# Shaping a nanobody against a Pseudomonas PTS subunit IIA

The target is subunit IIA of a Pseudomonas PTS sugar transporter, possibly just one domain of the protein. The binder is a nanobody of 119 residues.

Target sequence: MLELDASQIQMGGQAADKQAVLAMLGEALAAAGLATADYLAGLQAREAQGSTFLGQGIAIPHGTPQTRDQVLRTGVCLIQFPDGVDWGNGQQVYLAIAIAAQSDEHL

Starting nanobody: QVQLVESGGGLVQAGGTLKLSCAASGSISSILFMAWYRQAPGKQRELVASILGDIFIDYADSVKGRFTISKDNAENTLYLRMNSLKPEDTAVYYCKAIILSPRKIETYWGQGTQVTVSS

Here is the predicted structure of the unmutated complex.
């Protein structure tokens, strides 16, 4: 069941590029007990298949179906980047929402 | 700075329908997350339905197929349409919102609205 509280959101994040953001999100998901450290490879592989940018400064990085076994509990971690991060194609991300889902029904 | 006000609760017979509303007002920058919780007498407050960024909707297993969460962004109002109500759905229903601004994130709760389902 997806529950969110303010403590799951990191404010004031800074990252040089998209890959740094994905690394930060993989670490946050692991620290929260939502996924293993190996889930980062899933975030990277999924983003490489096509950007997870939603518009309005928001991206929703998530893993591939092949890395679903690295998800320990369904949930999200969020990092806010007040200075923005270049996401490619002229897009800037100010909020990255990493999704760990044990099924595709949340995506 | 933000207020959440629930409405639409009441007494209904089992099998009936209710629609709850949660109106958000005040200095609203960006609503990241909204959810309905409920608390039955003698029980802990539990998450019923949630919506994250207008794109990620989740339901408790006990209400799937019967309840529908939705949001009107123009009015900053969250809804819960409750069909096929059961006595077990009797509770105070609370609205929660997480508001994101450039410098902070804030959690707001409503005061709750009573739903009573008679057998």
């Amino acid at each position: 069941m997806l529950e969110l509280d303010a403590s799951q959101i990191q404010m004031g994040g800074q990252a040089a590029d998209k890959q740094a953001v994905l690394a930060m999100l993989g670490e946050a998901l692991a620290a929260a007990g939502l996924a293993t450290a190996d889930y980062l490879a899933g975030l990277q592989a999924r983003e490489a298949q096509g950007s997870t940018f939603l518009g309005q400064g928001i991206a929703i990085p998530h893993g591939t179906p092949q890395t679903r076994d690295q998800v320990l509990r369904t949930g999200v971690c969020l990092i806010q980047f007040p200075d923005g991060v270049d996401w490619g194609n002229g897009q800037q991300v100010y909020l990255a929402i990493a999704i760990a889902a044990q099924s595709d029904e949340h995506l | 700075q933000v207020q959440l006000v629930e409405s639409g609760g009441g007494l209904v017979q089992a099998g009936g329908t209710l629609k709850l509303s949660c109106a958000a007002s005040g200095s609203i920058s960006s609503i990241l997350f909204m959810a309905w919780y409920r608390q039955a007498p003698g029980k802990q407050r539990e998450l019923v339905a949630s919506i994250l960024g207008d794109i990620f909707i989740d339901y408790a297993d006990s209400v799937k197929g019967r309840f529908t969460i939705s949001k009107d962004n123009a009015e900053n109002t969250l809804y819960l349409r409750m069909n096929s109500l059961k006595p077990e759905d009797t509770a105070v229903y609370y609205c929660k919102a997480i508001i994101l601004s450039p410098r902070k994130i804030e959690t707001y709760w409503g005061q709750g609205t009573q739903v009573t389902v008679s057998s």

The site combines the target's N-terminal stretch, from Met1 to Met11, with a largely hydrophobic surface that includes Ile58 and Ile60 in loops and Leu78, Gln80, Leu95, Ile97 and Ile99 in strands. Numbering is sequential along each chain and follows no antibody scheme.

Every structure and binding change here is a computational prediction, not an experimental observation. Each trial mutates the working design, the best so far, and is compared with it.

## L32M + T107D

In CDR1, Leu32 rests on the target's Leu4 and Ile97, while Thr107 in CDR3 grazes the target's Ala6. What do methionine and aspartate do here?

Predicted binding is reduced, and the starting design stays. Met32 trades the target's Leu4 for Leu95. Asp107 hydrogen-bonds to the target's Ala6 backbone but sits near its Asp5. That repulsion may outweigh the gains, which include a salt bridge from binder Lys96 to the same Asp5.

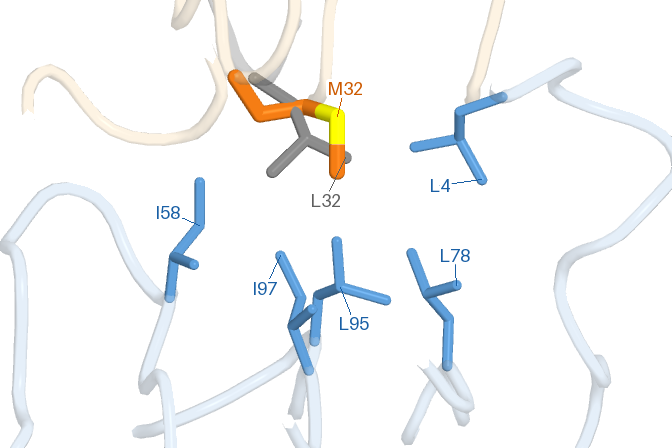
L32M near target Leu4, Leu95 and Ile97, with the old binder laid onto the new pose, the old side chain gray, the new orange and target residues blue. Here and below, any dashes link polar atoms that lie close in one sampled model; the text counts only contacts that most of the models share.

## L100V

Leu100 in CDR3 lies against the target's Leu95. How does a valine, one carbon shorter, compare?

It reduces predicted binding and is dropped. Val100 still meets that leucine, and binder Ile105 gains the target's Gln80, so the contacts offer no clear explanation. Perhaps the shorter side chain fills the space less well.

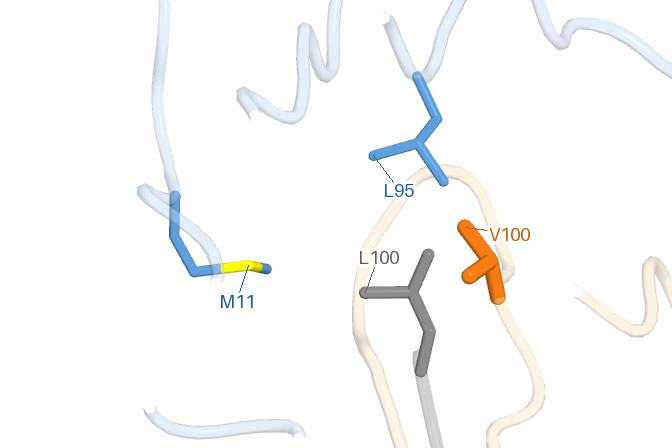
L100V with target Met11 and Leu95.

## L52M + T107Y

Leu52 in CDR2 touches the target's Leu2, and Thr107 only skims its Ala6. What follows from a flexible methionine and a large tyrosine?

Predicted binding is greatly reduced, so neither is kept. No reliable pose emerges, leaving no new contacts to read and no way to divide the blame.

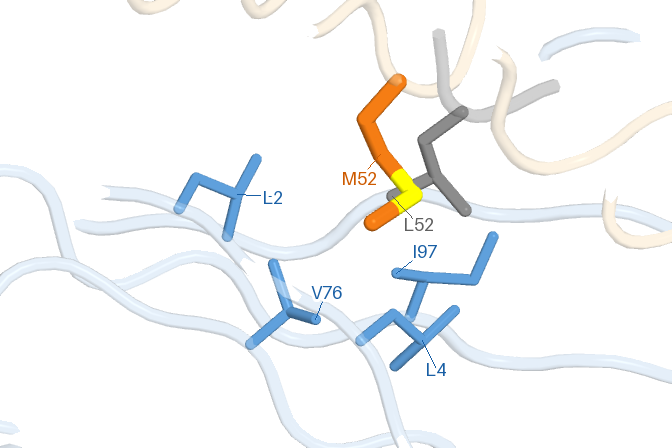
L52M with target Leu2, Leu4, Val76 and Ile97.

## S50H + F56L

The binder's Ser50 hydrogen-bonds to the backbone of target Leu2, and its Phe56 leans on target Ile99. What if the first gains a ring and the second loses one?

The pair is discarded, with predicted binding sharply reduced and the binder's placement uncertain. Histidine may crowd the target backbone, or leucine may cover too little surface.

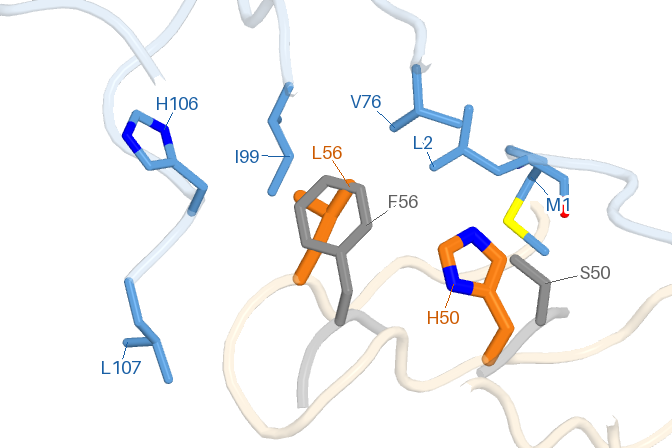
S50H + F56L with target Met1, Leu2, Ile99 and His106.

## D58E

Asp58 in CDR2 contacts the target's Met1 and Leu2 and hydrogen-bonds to that leucine's backbone. Does it matter if the same charge sits one carbon farther out?

It does: predicted binding is greatly reduced, and aspartate stays. Without a dependable pose, we can only infer that the backbone bond needs a short side chain.

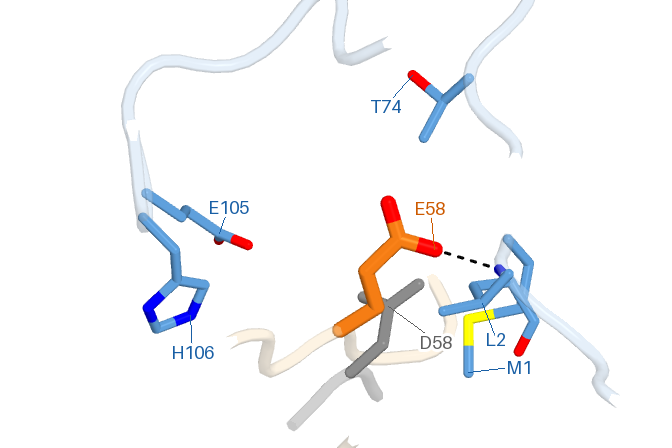
D58E with target Met1, Leu2, Glu105 and His106.

## G53I

Gly53 in CDR2 makes no lasting contact with the target. What happens when a branched hydrocarbon replaces this flexible residue?

Predicted binding is greatly improved, and G53I enters the working design. Ile53 nestles against the target's Ile58 and Ile97, probably burying hydrophobic surface that glycine could not cover. Elsewhere, binder Leu32 gains target Ile9 and the backbone of binder Ser101 bonds to target Gln80, while binder Leu52 and Ile55 loosen their hold on target Leu2 and Ile60, respectively.

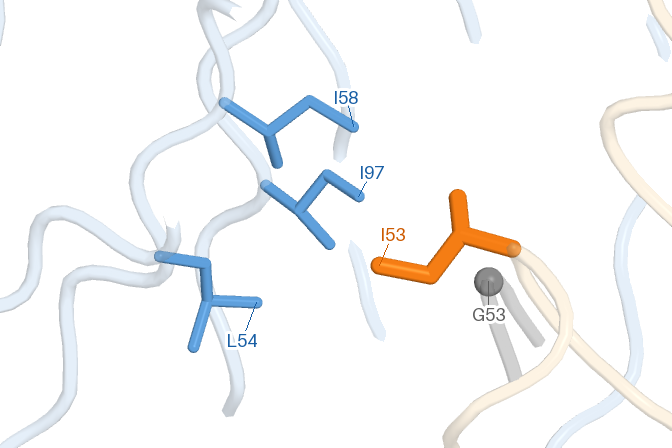
G53I with target Leu54, Ile58 and Ile97.

## K96G + P102G

In CDR3, Lys96 hydrogen-bonds to the backbone of target Leu4, and Pro102 now brushes target Met11 and Gln80. How does the loop fare with glycine at both?

Predicted binding is heavily reduced, no trustworthy pose is found, and both mutations are set aside. Removing a hydrogen-bond donor could be responsible, as could freeing a loop that proline stiffens.

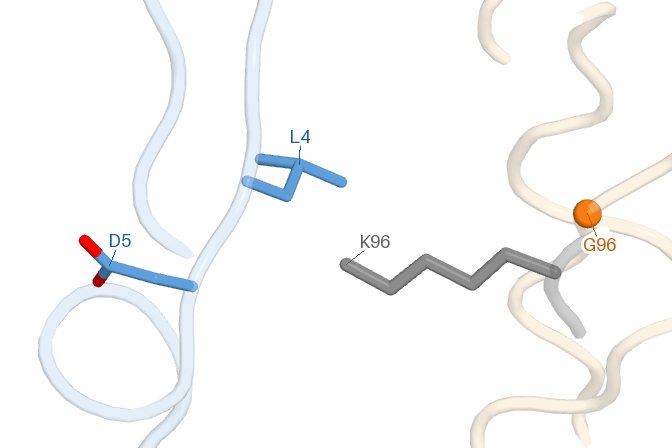
K96G with target Leu4 and Asp5.

## L32I + K104P

The binder's Leu32 now sits against target Leu4, Ile9 and Leu78, while its Lys104 hardly reaches target Met11. What comes of isoleucine at the first and proline at the second?

With predicted binding reduced, the working design stands. Ile32 only grazes target Ile9 and Leu78, and Pro104 has no steady partner. Binder Ser101 loses its bond to target Gln80, and binder Asp58 its packing on target His106. Poorer fit in CDR1 and a reshaped CDR3 are both plausible causes.

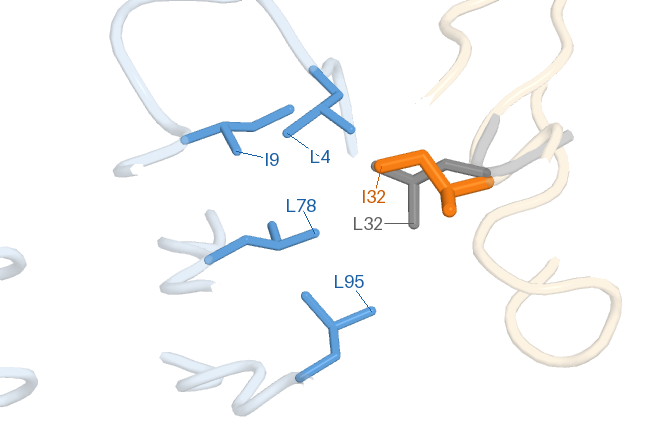
L32I with target Leu4, Ile9, Leu78 and Leu95.

## Y59N + I105L

Tyr59 in CDR2 lightly touches the target's Met1, and Ile105 in CDR3 covers its Ala6, Ile9 and Met11. Where do asparagine and leucine take us?

Predicted binding is improved, and both join G53I in the working design. Each keeps its predecessor's partners, and binder Leu32 actually loses target Ile9, so the contacts do not explain the gain. Neither mutation can be credited alone.

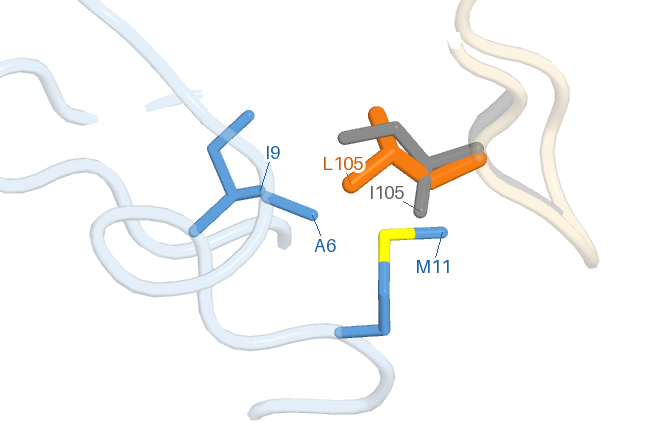
I105L with target Ala6, Ile9 and Met11.

## I53L + S101Y

The binder's Ile53 lies on target Ile58 and Ile97, and its Ser101 bonds through the backbone to target Gln80. What is the effect of leucine and tyrosine in their places?

The effect is reduced predicted binding, and neither goes forward. Leu53 keeps both partners, but Tyr101 merely skims target Met11 and Gln80. The missing hydrogen bond is a likely cost, though leucine may contribute too.

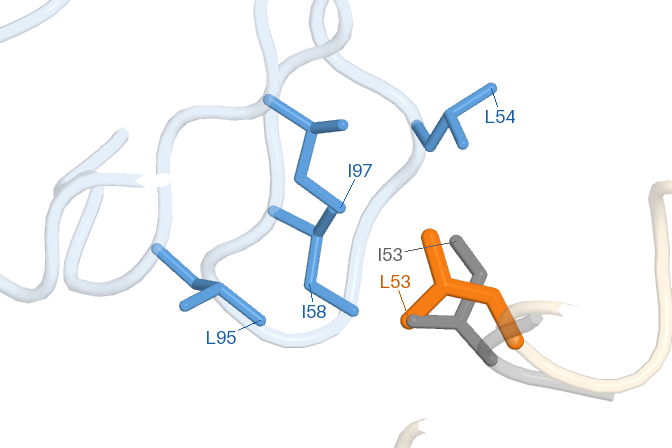
I53L with target Leu54, Ile58, Leu95 and Ile97.

## L32I + L52V

Binder Leu32 rests on target Leu4 and Leu78, while binder Leu52 now has only faint contact with target Leu4 and Ile97. What if both branch closer to the backbone?

Predicted binding is reduced, so the leucines stay. Ile32 touches its neighbors only lightly, Val52 just reaches target Leu2, and binder Ile53 loses target Ile58. Isoleucine at 32 has loosened the packing both times, suggesting that shape matters, although it is never tested alone.

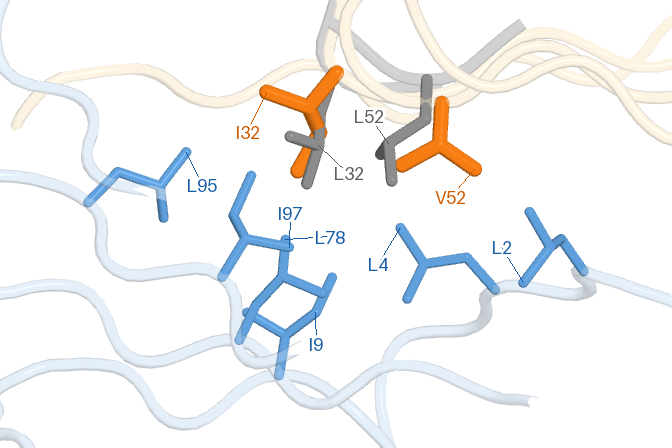
L32I + L52V with target Leu2, Leu4, Ile9, Leu78 and Ile97.

## D58S + I99L

Besides holding target Met1 and Leu2, binder Asp58 now hydrogen-bonds to target His106 and lies near the like charge of target Glu105. The binder's own Ile99, in CDR3, has no steady target contact. How do serine and leucine compare?

Predicted binding is improved, and the working design takes both. Ser58 gives up His106 but keeps Met1, Leu2 and the backbone bond, while Leu99 stays clear of the target. Relief of charge repulsion is a reasonable inference and fits the poor result with glutamate, though an indirect effect of I99L remains possible.

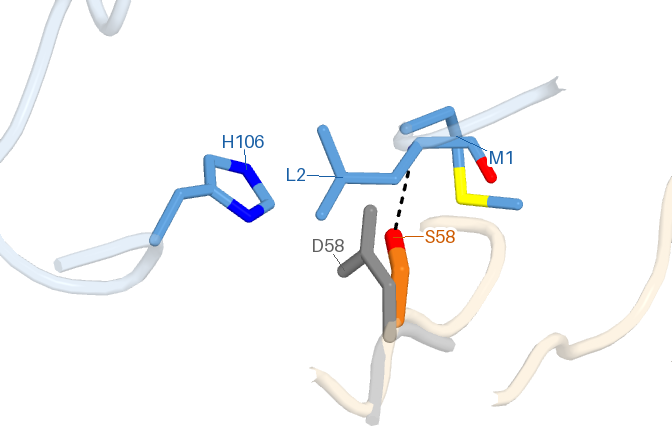
D58S with target Met1, Leu2 and His106.

## F56A + P102N

Binder Phe56 spans target Ile60 and Ile99, and the backbone of binder Pro102 bonds to target Gln80. What do alanine and asparagine make of these positions?

They greatly reduce predicted binding and are dropped. Ala56 only brushes target Leu2 and His106, and Asn102 has no lasting contact. Binder Ser101 also loses target Gln80, and binder Ile53 and Leu100 lose some packing. Although binder Leu52 and Ile55 pick up contacts, both CDR2 and CDR3 appear less well anchored.

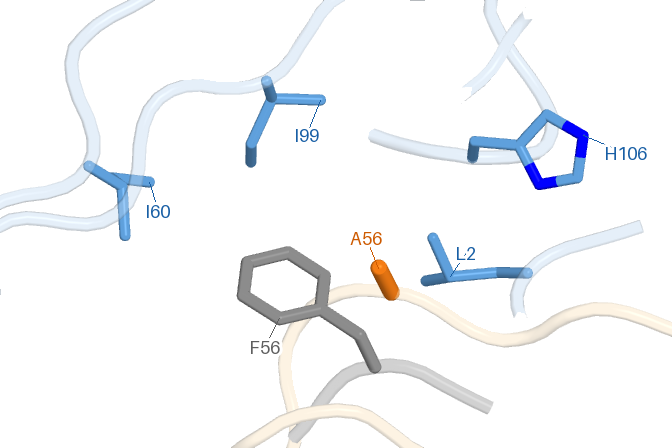
F56A with target Leu2, Ile60, Ile99 and His106.

## L32V + L52Y

Binder Leu32 contacts target Leu4 and Leu78, while binder Leu52 grazes target Leu4, Val76 and Ile97. What if one shrinks and the other grows?

Predicted binding is sharply reduced, with no credible pose, and the working design is retained. Valine may leave a gap or tyrosine may not fit, but the trial cannot separate these possibilities.

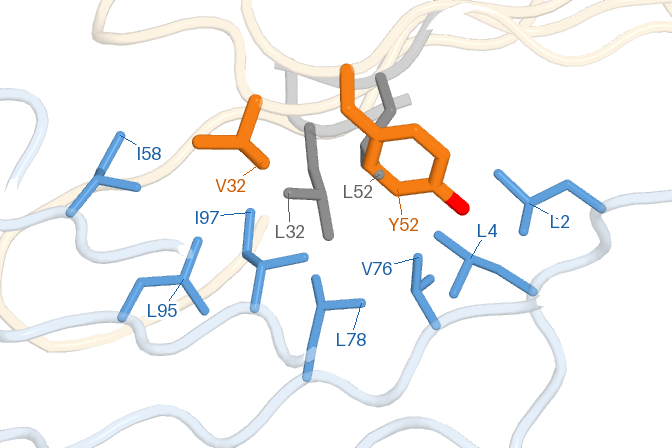
L32V + L52Y with target Leu2, Leu4, Val76, Leu78 and Ile97.

## S50L

Binder Ser50 still hydrogen-bonds to the backbone of target Leu2. How does a leucine fare beside that hydrophobic neighbor?

Predicted binding is greatly reduced, the pose is unresolved, and serine stays. Leucine's side chain cannot form the bond and, like histidine earlier, is much bulkier. The position probably needs a small polar group.

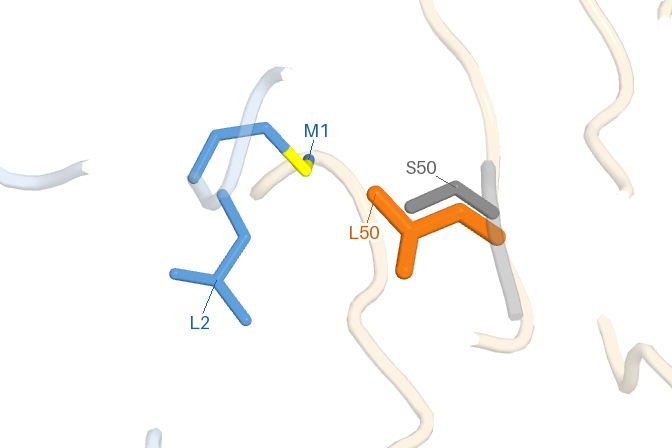
S50L with target Met1 and Leu2.

## F33M

Phe33 in CDR1 lies across the target's Glu3 and Leu4. What changes when a flexible methionine replaces the ring?

Predicted binding is strongly reduced, so phenylalanine remains. Met33 keeps target Leu4 but loses Glu3. A broad, rigid ring seems better able to cover both than a slender chain.

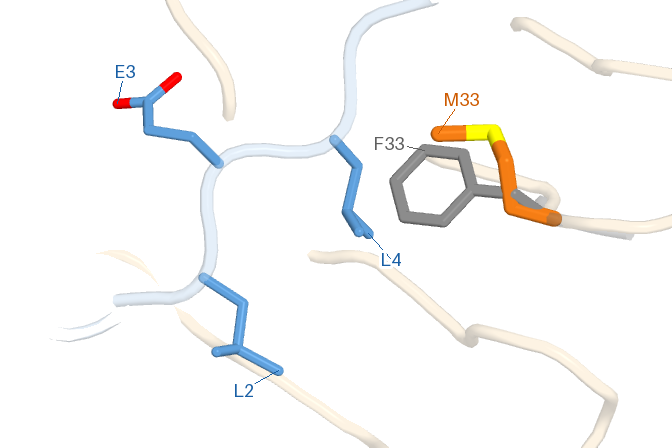
F33M with target Leu2, Glu3 and Leu4.

## I53Y + I98L

Binder Ile53 sits on target Ile58 and Ile97, and Ile98 in CDR3 on target Leu4 and Asp5. What do tyrosine and leucine bring?

They bring greatly reduced predicted binding, and neither is kept. Tyr53 exchanges target Ile97 for Leu54, and binder Phe56 loses target Ile60. Leu98 keeps its partners and adds target Ala6, while binder Phe33 and Leu52 gain target Leu2. The losses suggest that tyrosine disturbs CDR2, though its effect is not isolated.

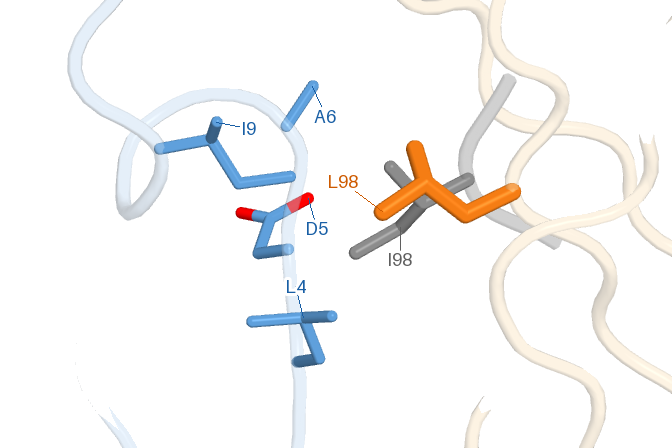
I98L with target Leu4, Asp5, Ala6 and Ile9.

## What the target wants from a binder

The best design overall carries G53I + D58S + Y59N + I99L + I105L. Its modelled interface is confident, and its predicted binding is greatly improved over the start.

Final nanobody: QVQLVESGGGLVQAGGTLKLSCAASGSISSILFMAWYRQAPGKQRELVASILIDIFISNADSVKGRFTISKDNAENTLYLRMNSLKPEDTAVYYCKAILLSPRKLETYWGQGTQVTVSS

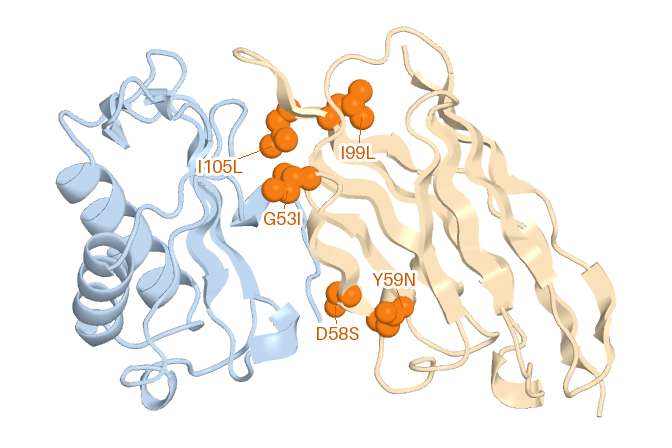
The whole final complex, with the target pale blue, the binder pale orange and side chains that differ from the start as orange spheres.

Along the target's N-terminus, the predictions favor hydrogen bonds to the backbone: from small polar binder residues, Ser50 and Ser58, to target Leu2, and from binder Lys96 to target Leu4. The binder's Phe33 ring and Ile98 cover this stretch, while its framework Tyr37 and Leu47, never varied, hold target Glu3.

On the hydrophobic surface, they favor well-fitted nonpolar side chains. The clearest gain is binder Ile53 against target Ile58 and Ile97. Around it, binder Phe56 covers target Ile60 and Ile99, binder Leu32 meets target Leu4 and Leu78, and binder Leu100 and Leu105 reach the patch around target Met11. The backbone of binder Ser101 and Pro102 secures target Gln80.

The predictions disfavor bulk at binder position 50, glutamate at 58, methionine at 33 and valine at 100. Paired mutations more tentatively warn against replacing binder Leu32, Leu52, Phe56 or Pro102, putting tyrosine at 53, and placing negative charge near target Asp5 or Glu105.